Side-chain swaps in a minibinder against an OmpA family protein

The target is an OmpA family protein from Gammaproteobacteria.

Target sequence: MKKPIVSSGLPLRFSRHLLAYSLILTTVAACSSTPKIAEGIGDIRTELNKLQANNELAILAPAAIKQAEEAVRAAEQPVKDEQQSQHLVFVADKKVNIALAQAQSRFAEDQHKVLAKKRDDARLDARTTEANQAHQDARLARADAADARQETTELQAQLTLLNARQSERGWVVTLGDVLFDTAKADLKSSTSQHLTNLANFLNKYPARGAMIEGYTDSVGSEQYNLGLSQQRADSVSHFLQGKGIQSNRLSSLGKGESSPVANNESASGRQQNRRVEVILTDTAQAPQ

Starting binder sequence: NKIKEIERLAKIIAILNKLQIILNKMLLKMDDDDDGADEIFDFLEKIHKILQKLFKEVEKKIK

All structures and binding effects described here are computed rather than measured, and may be mistaken.

Round 1. Once isoleucine is introduced in place of the binder's Leu19, predicted binding stays about the same. Neither side chain makes steady contact with the target from this position in the first helix, which probably explains why the swap matters little. The starting design is retained.

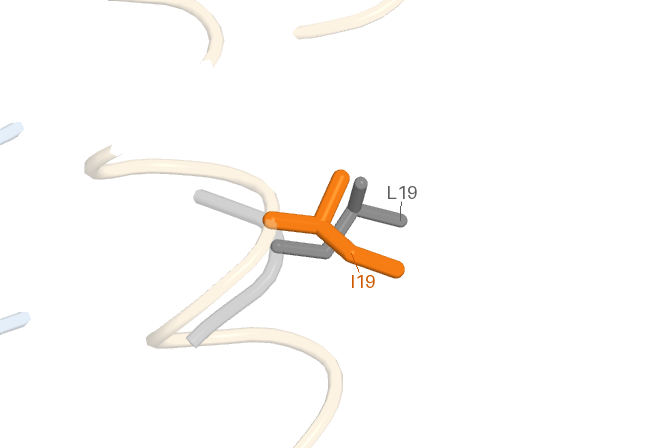
Isoleucine in place of Leu19, with no target residue near enough to draw; close-ups show the old side chain in gray, the new in orange and target residues in blue. Only one of the repeated predictions is pictured each time, with dashes for its possible hydrogen bonds; the description keeps to bonds found in a majority of the models.

Round 2. The binder bearing asparagine in place of Glu59 is predicted to outperform the starting design. Both residues, near the end of the second helix, only graze the target's Ile98 and Gln102. The swap removes a negative charge and shortens the side chain, but the contacts do not explain the gain. Asn59 is carried forward.

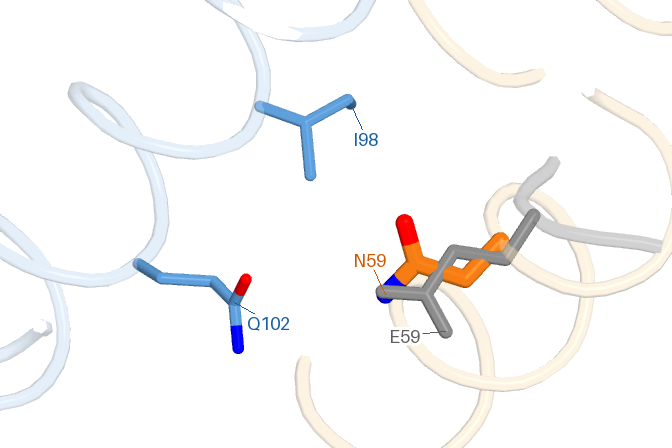
Asparagine in place of Glu59, with target Ile98 and Gln102.

Round 3. The variant with glutamine in place of Asn24 is expected to bind the target less well than the best design so far. From the first helix, Asn24 hydrogen-bonds to the backbone of the target's Ala108. Gln24 loses that bond and merely brushes Ala108, Gln111, His112 and Leu115. Its extra methylene probably carries the amide past its partner, so Asn24 stays.

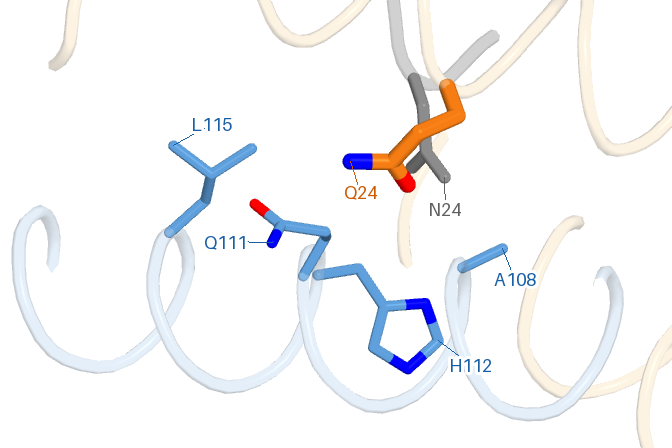
Glutamine in place of Asn24, with target Ala108, Gln111, His112 and Leu115.

Round 4. In the calculations, tyrosine in place of Phe41 is predicted to weaken binding. Either ring, projecting from the second helix, lies against the target's His112, Leu115, Ala116 and Arg119. The added hydroxyl finds no hydrogen-bond partner on the target, and the binder's Leu27 loses its contact with Leu115, suggesting that the longer side chain disturbs nearby packing. The swap is dropped.

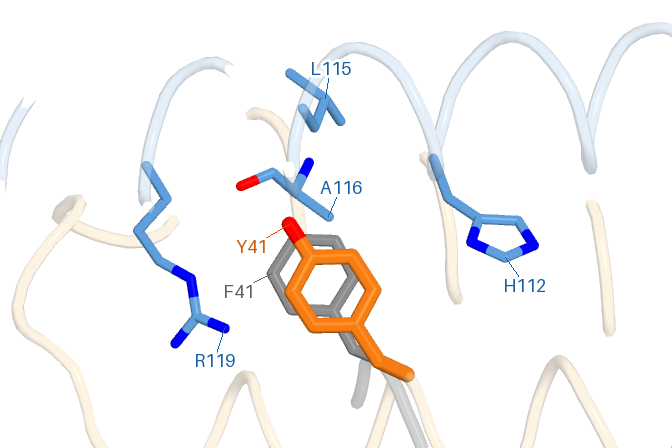
Tyrosine in place of Phe41, with target His112, Leu115, Ala116 and Arg119.

Round 5. For alanine in place of Leu27, the model expects binding to fall sharply. Leu27, in the first helix, rests against the target's Leu115, and a methyl group is probably too small to preserve that hydrophobic contact. The variant cannot be placed reliably on the target, so its own contacts are unknown. Leu27 is kept.

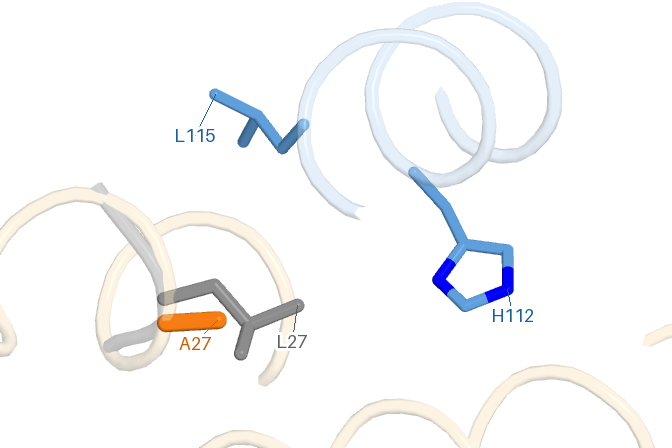
Alanine in place of Leu27, with target His112 and Leu115.

Round 6. Once tyrosine replaces Glu45, the modelled interaction weakens. Glu45, in the second helix, has only a glancing contact with the target's His112, and Tyr45 makes no lasting contact at all. So small a change in contacts leaves the cause unclear, and the swap is discarded.

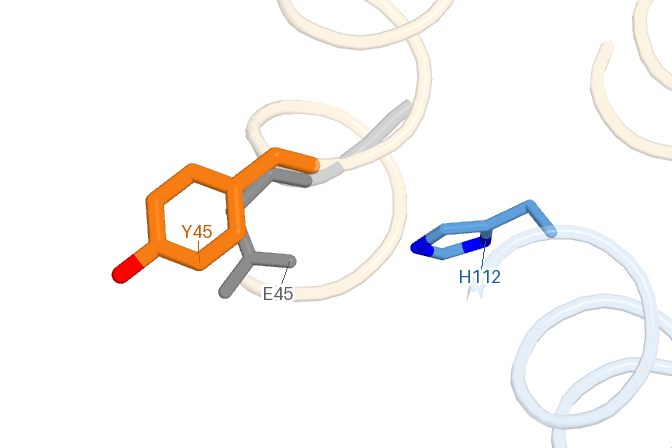
Tyrosine in place of Glu45, with target His112.

Round 7. The binder bearing aspartate in place of His48 is predicted to fall far short of the best design so far. His48, midway along the second helix, packs against the target's Glu109 and hydrogen-bonds to it. Aspartate would remove the ring and set a negative charge opposite another. Repulsion is plausible, although the variant's binding geometry is too uncertain to confirm it. His48 remains.

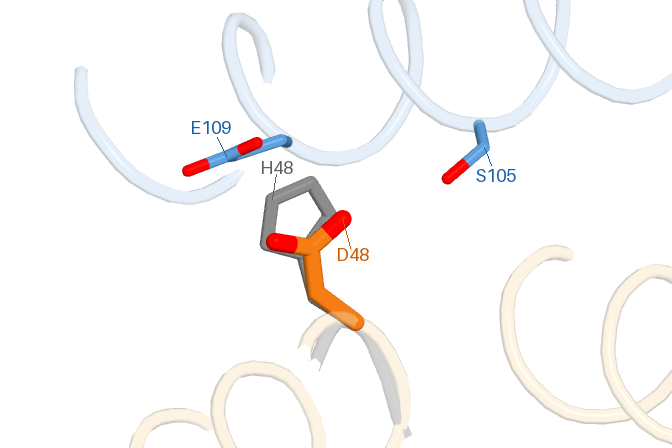
Aspartate in place of His48, laid onto the earlier design's pose, with target Ser105 and Glu109.

Round 8. With tyrosine in place of Phe55, the binder is expected to bind much more weakly. Phe55, in the second helix, sits against the target's Ala101, Gln102 and Ser105. No dependable arrangement of the complex emerges for the variant, but this snug site may lack room for an added hydroxyl. Phe55 is retained.

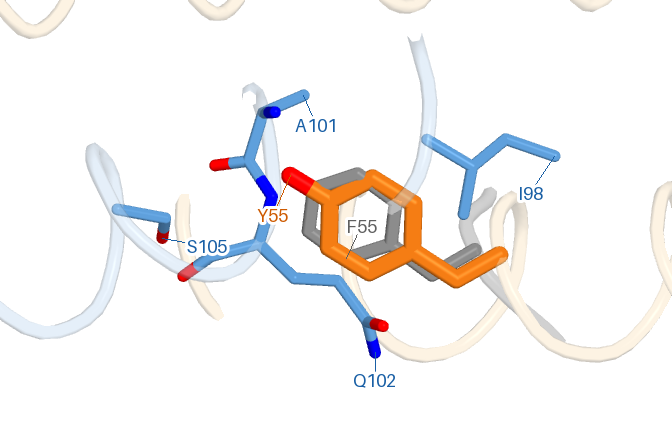
Tyrosine in place of Phe55, with target Ile98, Ala101, Gln102 and Ser105.

Round 9. Asparagine in place of Asp35 is predicted to weaken binding. In the best design so far, Asp35 forms salt bridges from the start of the second helix to the target's Arg119 and Arg123. Asn35, similar in shape but neutral, holds neither, which points to the charge as the useful feature. A new hydrogen bond from the binder's Asp31 backbone to Arg119 apparently does not compensate, and Asp35 stays.

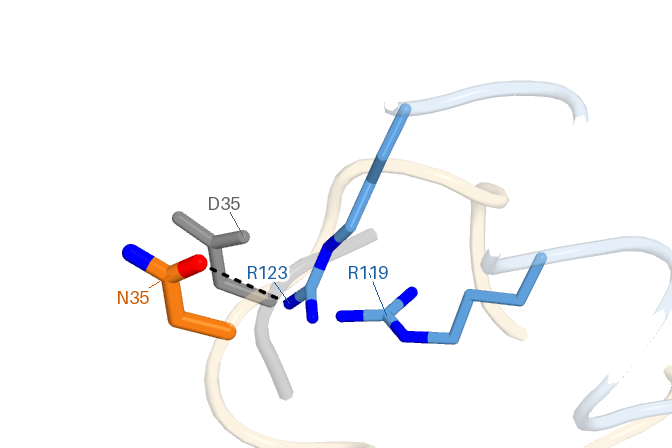
Asparagine in place of Asp35, with target Arg119 and Arg123.

Round 10. For tyrosine in place of Ile3, the model expects binding to rise. Ile3, near the start of the first helix, leans on the target's Phe90. Tyr3 keeps that contact and adds a hydrogen bond to His87, so both its ring and its hydroxyl appear useful. The binder's Asn24 also gains packing against Ala108. Tyr3 joins Asn59 in the best design so far.

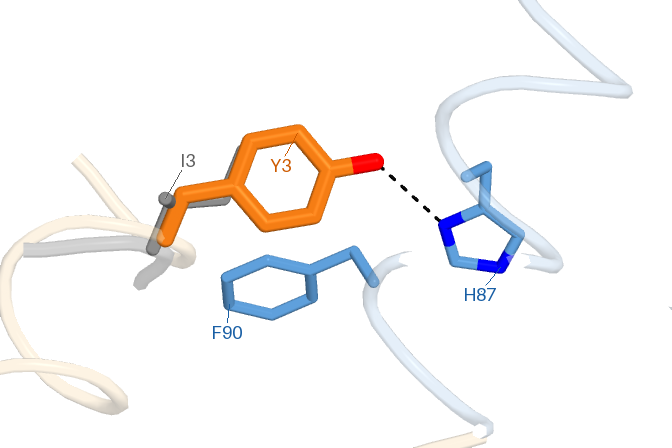
Tyrosine in place of Ile3, with target His87 and Phe90.

Round 11. Once proline is introduced in place of Asp32, the predicted interaction persists essentially unaltered. Asp32, in the loop between the binder's helices, lies against the target's Lys118 and forms a salt bridge with it. Pro32 gives this up, while its backbone hydrogen-bonds to Arg119. The loss and gain may roughly cancel, and the swap is not adopted.

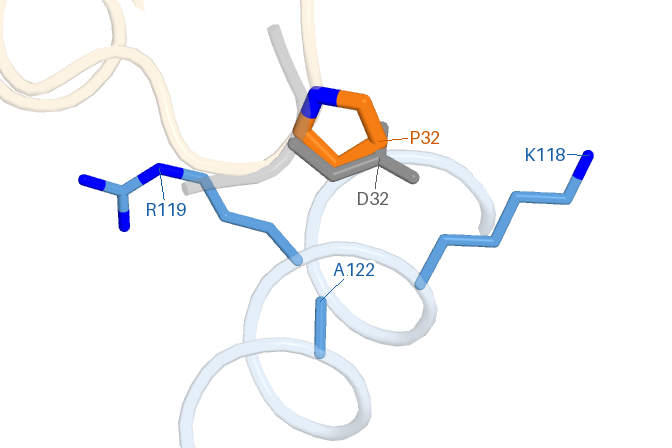
Proline in place of Asp32, with target Lys118, Arg119 and Ala122.

Round 12. The binder bearing tyrosine in place of Phe55, this time alongside Tyr3, is predicted to underperform the best design so far by a wide margin. Tyr55 still touches the target's Ala101 and Gln102, and hydrogen-bonds to the Ala101 backbone, but loses the packing against Ser105. The binder's Gln20 gains a hydrogen bond to that serine. Together with round 8, this suggests that the fit of the plain ring matters more than added hydrogen bonds. Phe55 is again kept.

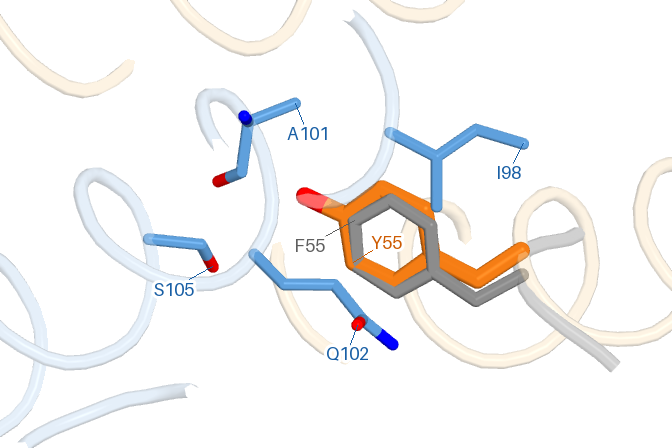
Tyrosine in place of Phe55, with target Ile98, Ala101, Gln102 and Ser105.

Round 13. The variant with asparagine in place of Asp32 is expected to bind about as well as the best design so far. Like proline, Asn32 trades the contact and salt bridge with the target's Lys118 for a backbone hydrogen bond to Arg119. Charge therefore seems dispensable at this loop position, unlike at Asp35. Asp32 is left in place.

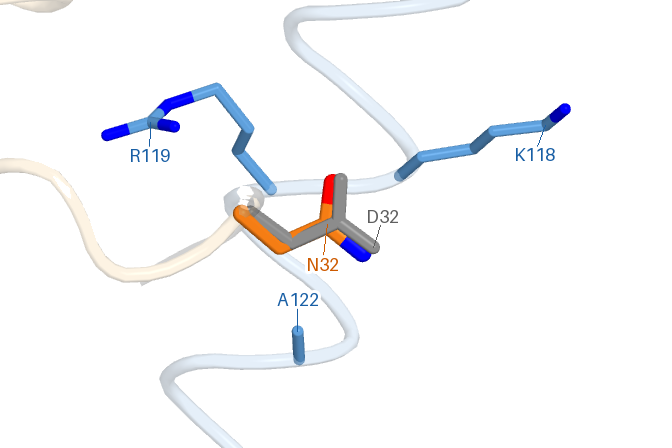
Asparagine in place of Asp32, with target Lys118, Arg119 and Ala122.

Round 14. In the calculations, histidine in place of Phe41 is predicted to strengthen binding. His41 preserves the packing against the target's Leu115, Ala116 and Arg119, and hydrogen-bonds to His112, which phenylalanine only rested against. The compact ring seems to offer a polar atom where it can be used, as the longer tyrosine did not. Elsewhere in the binder, Glu7 gains contact with Lys94, while Asn17 loses its hydrogen bond to Gln104 and Asn24 its packing against Ala108. His41 is carried forward.

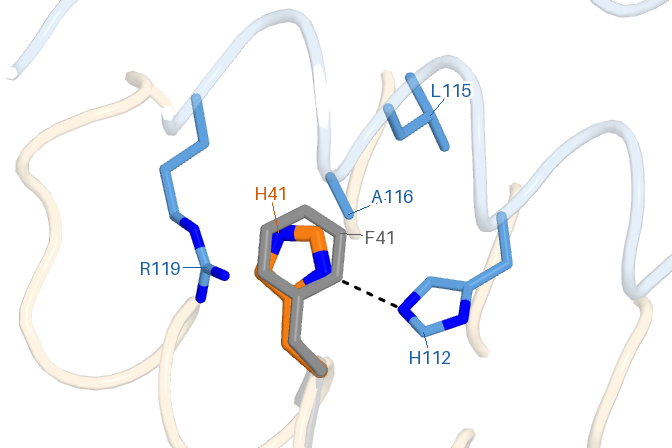
Histidine in place of Phe41, with the old binder laid onto the new pose and target His112, Leu115, Ala116 and Arg119 drawn.

The best design overall combines Tyr3, His41 and Asn59. It is predicted to bind far better than the starting design, and its interface is modelled with confidence.

Final binder sequence: NKYKEIERLAKIIAILNKLQIILNKMLLKMDDDDDGADEIHDFLEKIHKILQKLFKEVNKKIK

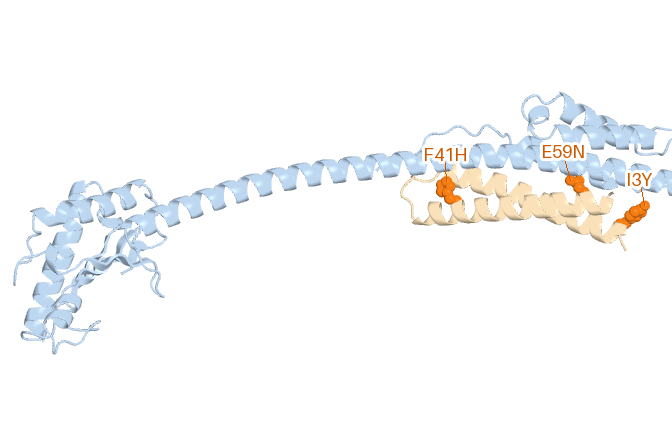
The whole final complex, with the target pale blue, the binder pale orange and side chains that differ from the start as orange spheres.

The predictions favor a binder that follows the target's helix from His87 to Arg123. At the His87 end, they favor tyrosine at binder position 3, covering Phe90 and hydrogen-bonding to His87. Nearby, the binder's Ile6, Val58 and Ile62 supply nonpolar packing along the target's Phe90, Lys94, Lys95 and Ile98, and Glu7 pairs with Lys94, though these binder positions are untested. Asparagine is preferred to glutamate at binder position 59, for unclear reasons.

In the middle, the predictions favor the binder's Phe55 against the target's Ala101, Gln102 and Ser105, His48 against Glu109, and the short amide of Asn24 at the Ala108 backbone. Farther along, they favor a hydrophobic side chain of leucine's size at position 27, against the target's Leu115, and a compact polar ring at 41, beside His112. The target's Arg119 and Arg123 call for negative charge: the binder's Asp38 pairs with them in the final model, and neutralizing Asp35 lowers predicted binding.

Binder positions 19 and 32 tolerate the swaps tried. The predictions argue against tyrosine at 41, 45 or 55, aspartate at 48, a longer amide at 24 and trimming Leu27 to alanine. An added polar group appears most useful when it finds a partner while leaving the existing packing largely intact.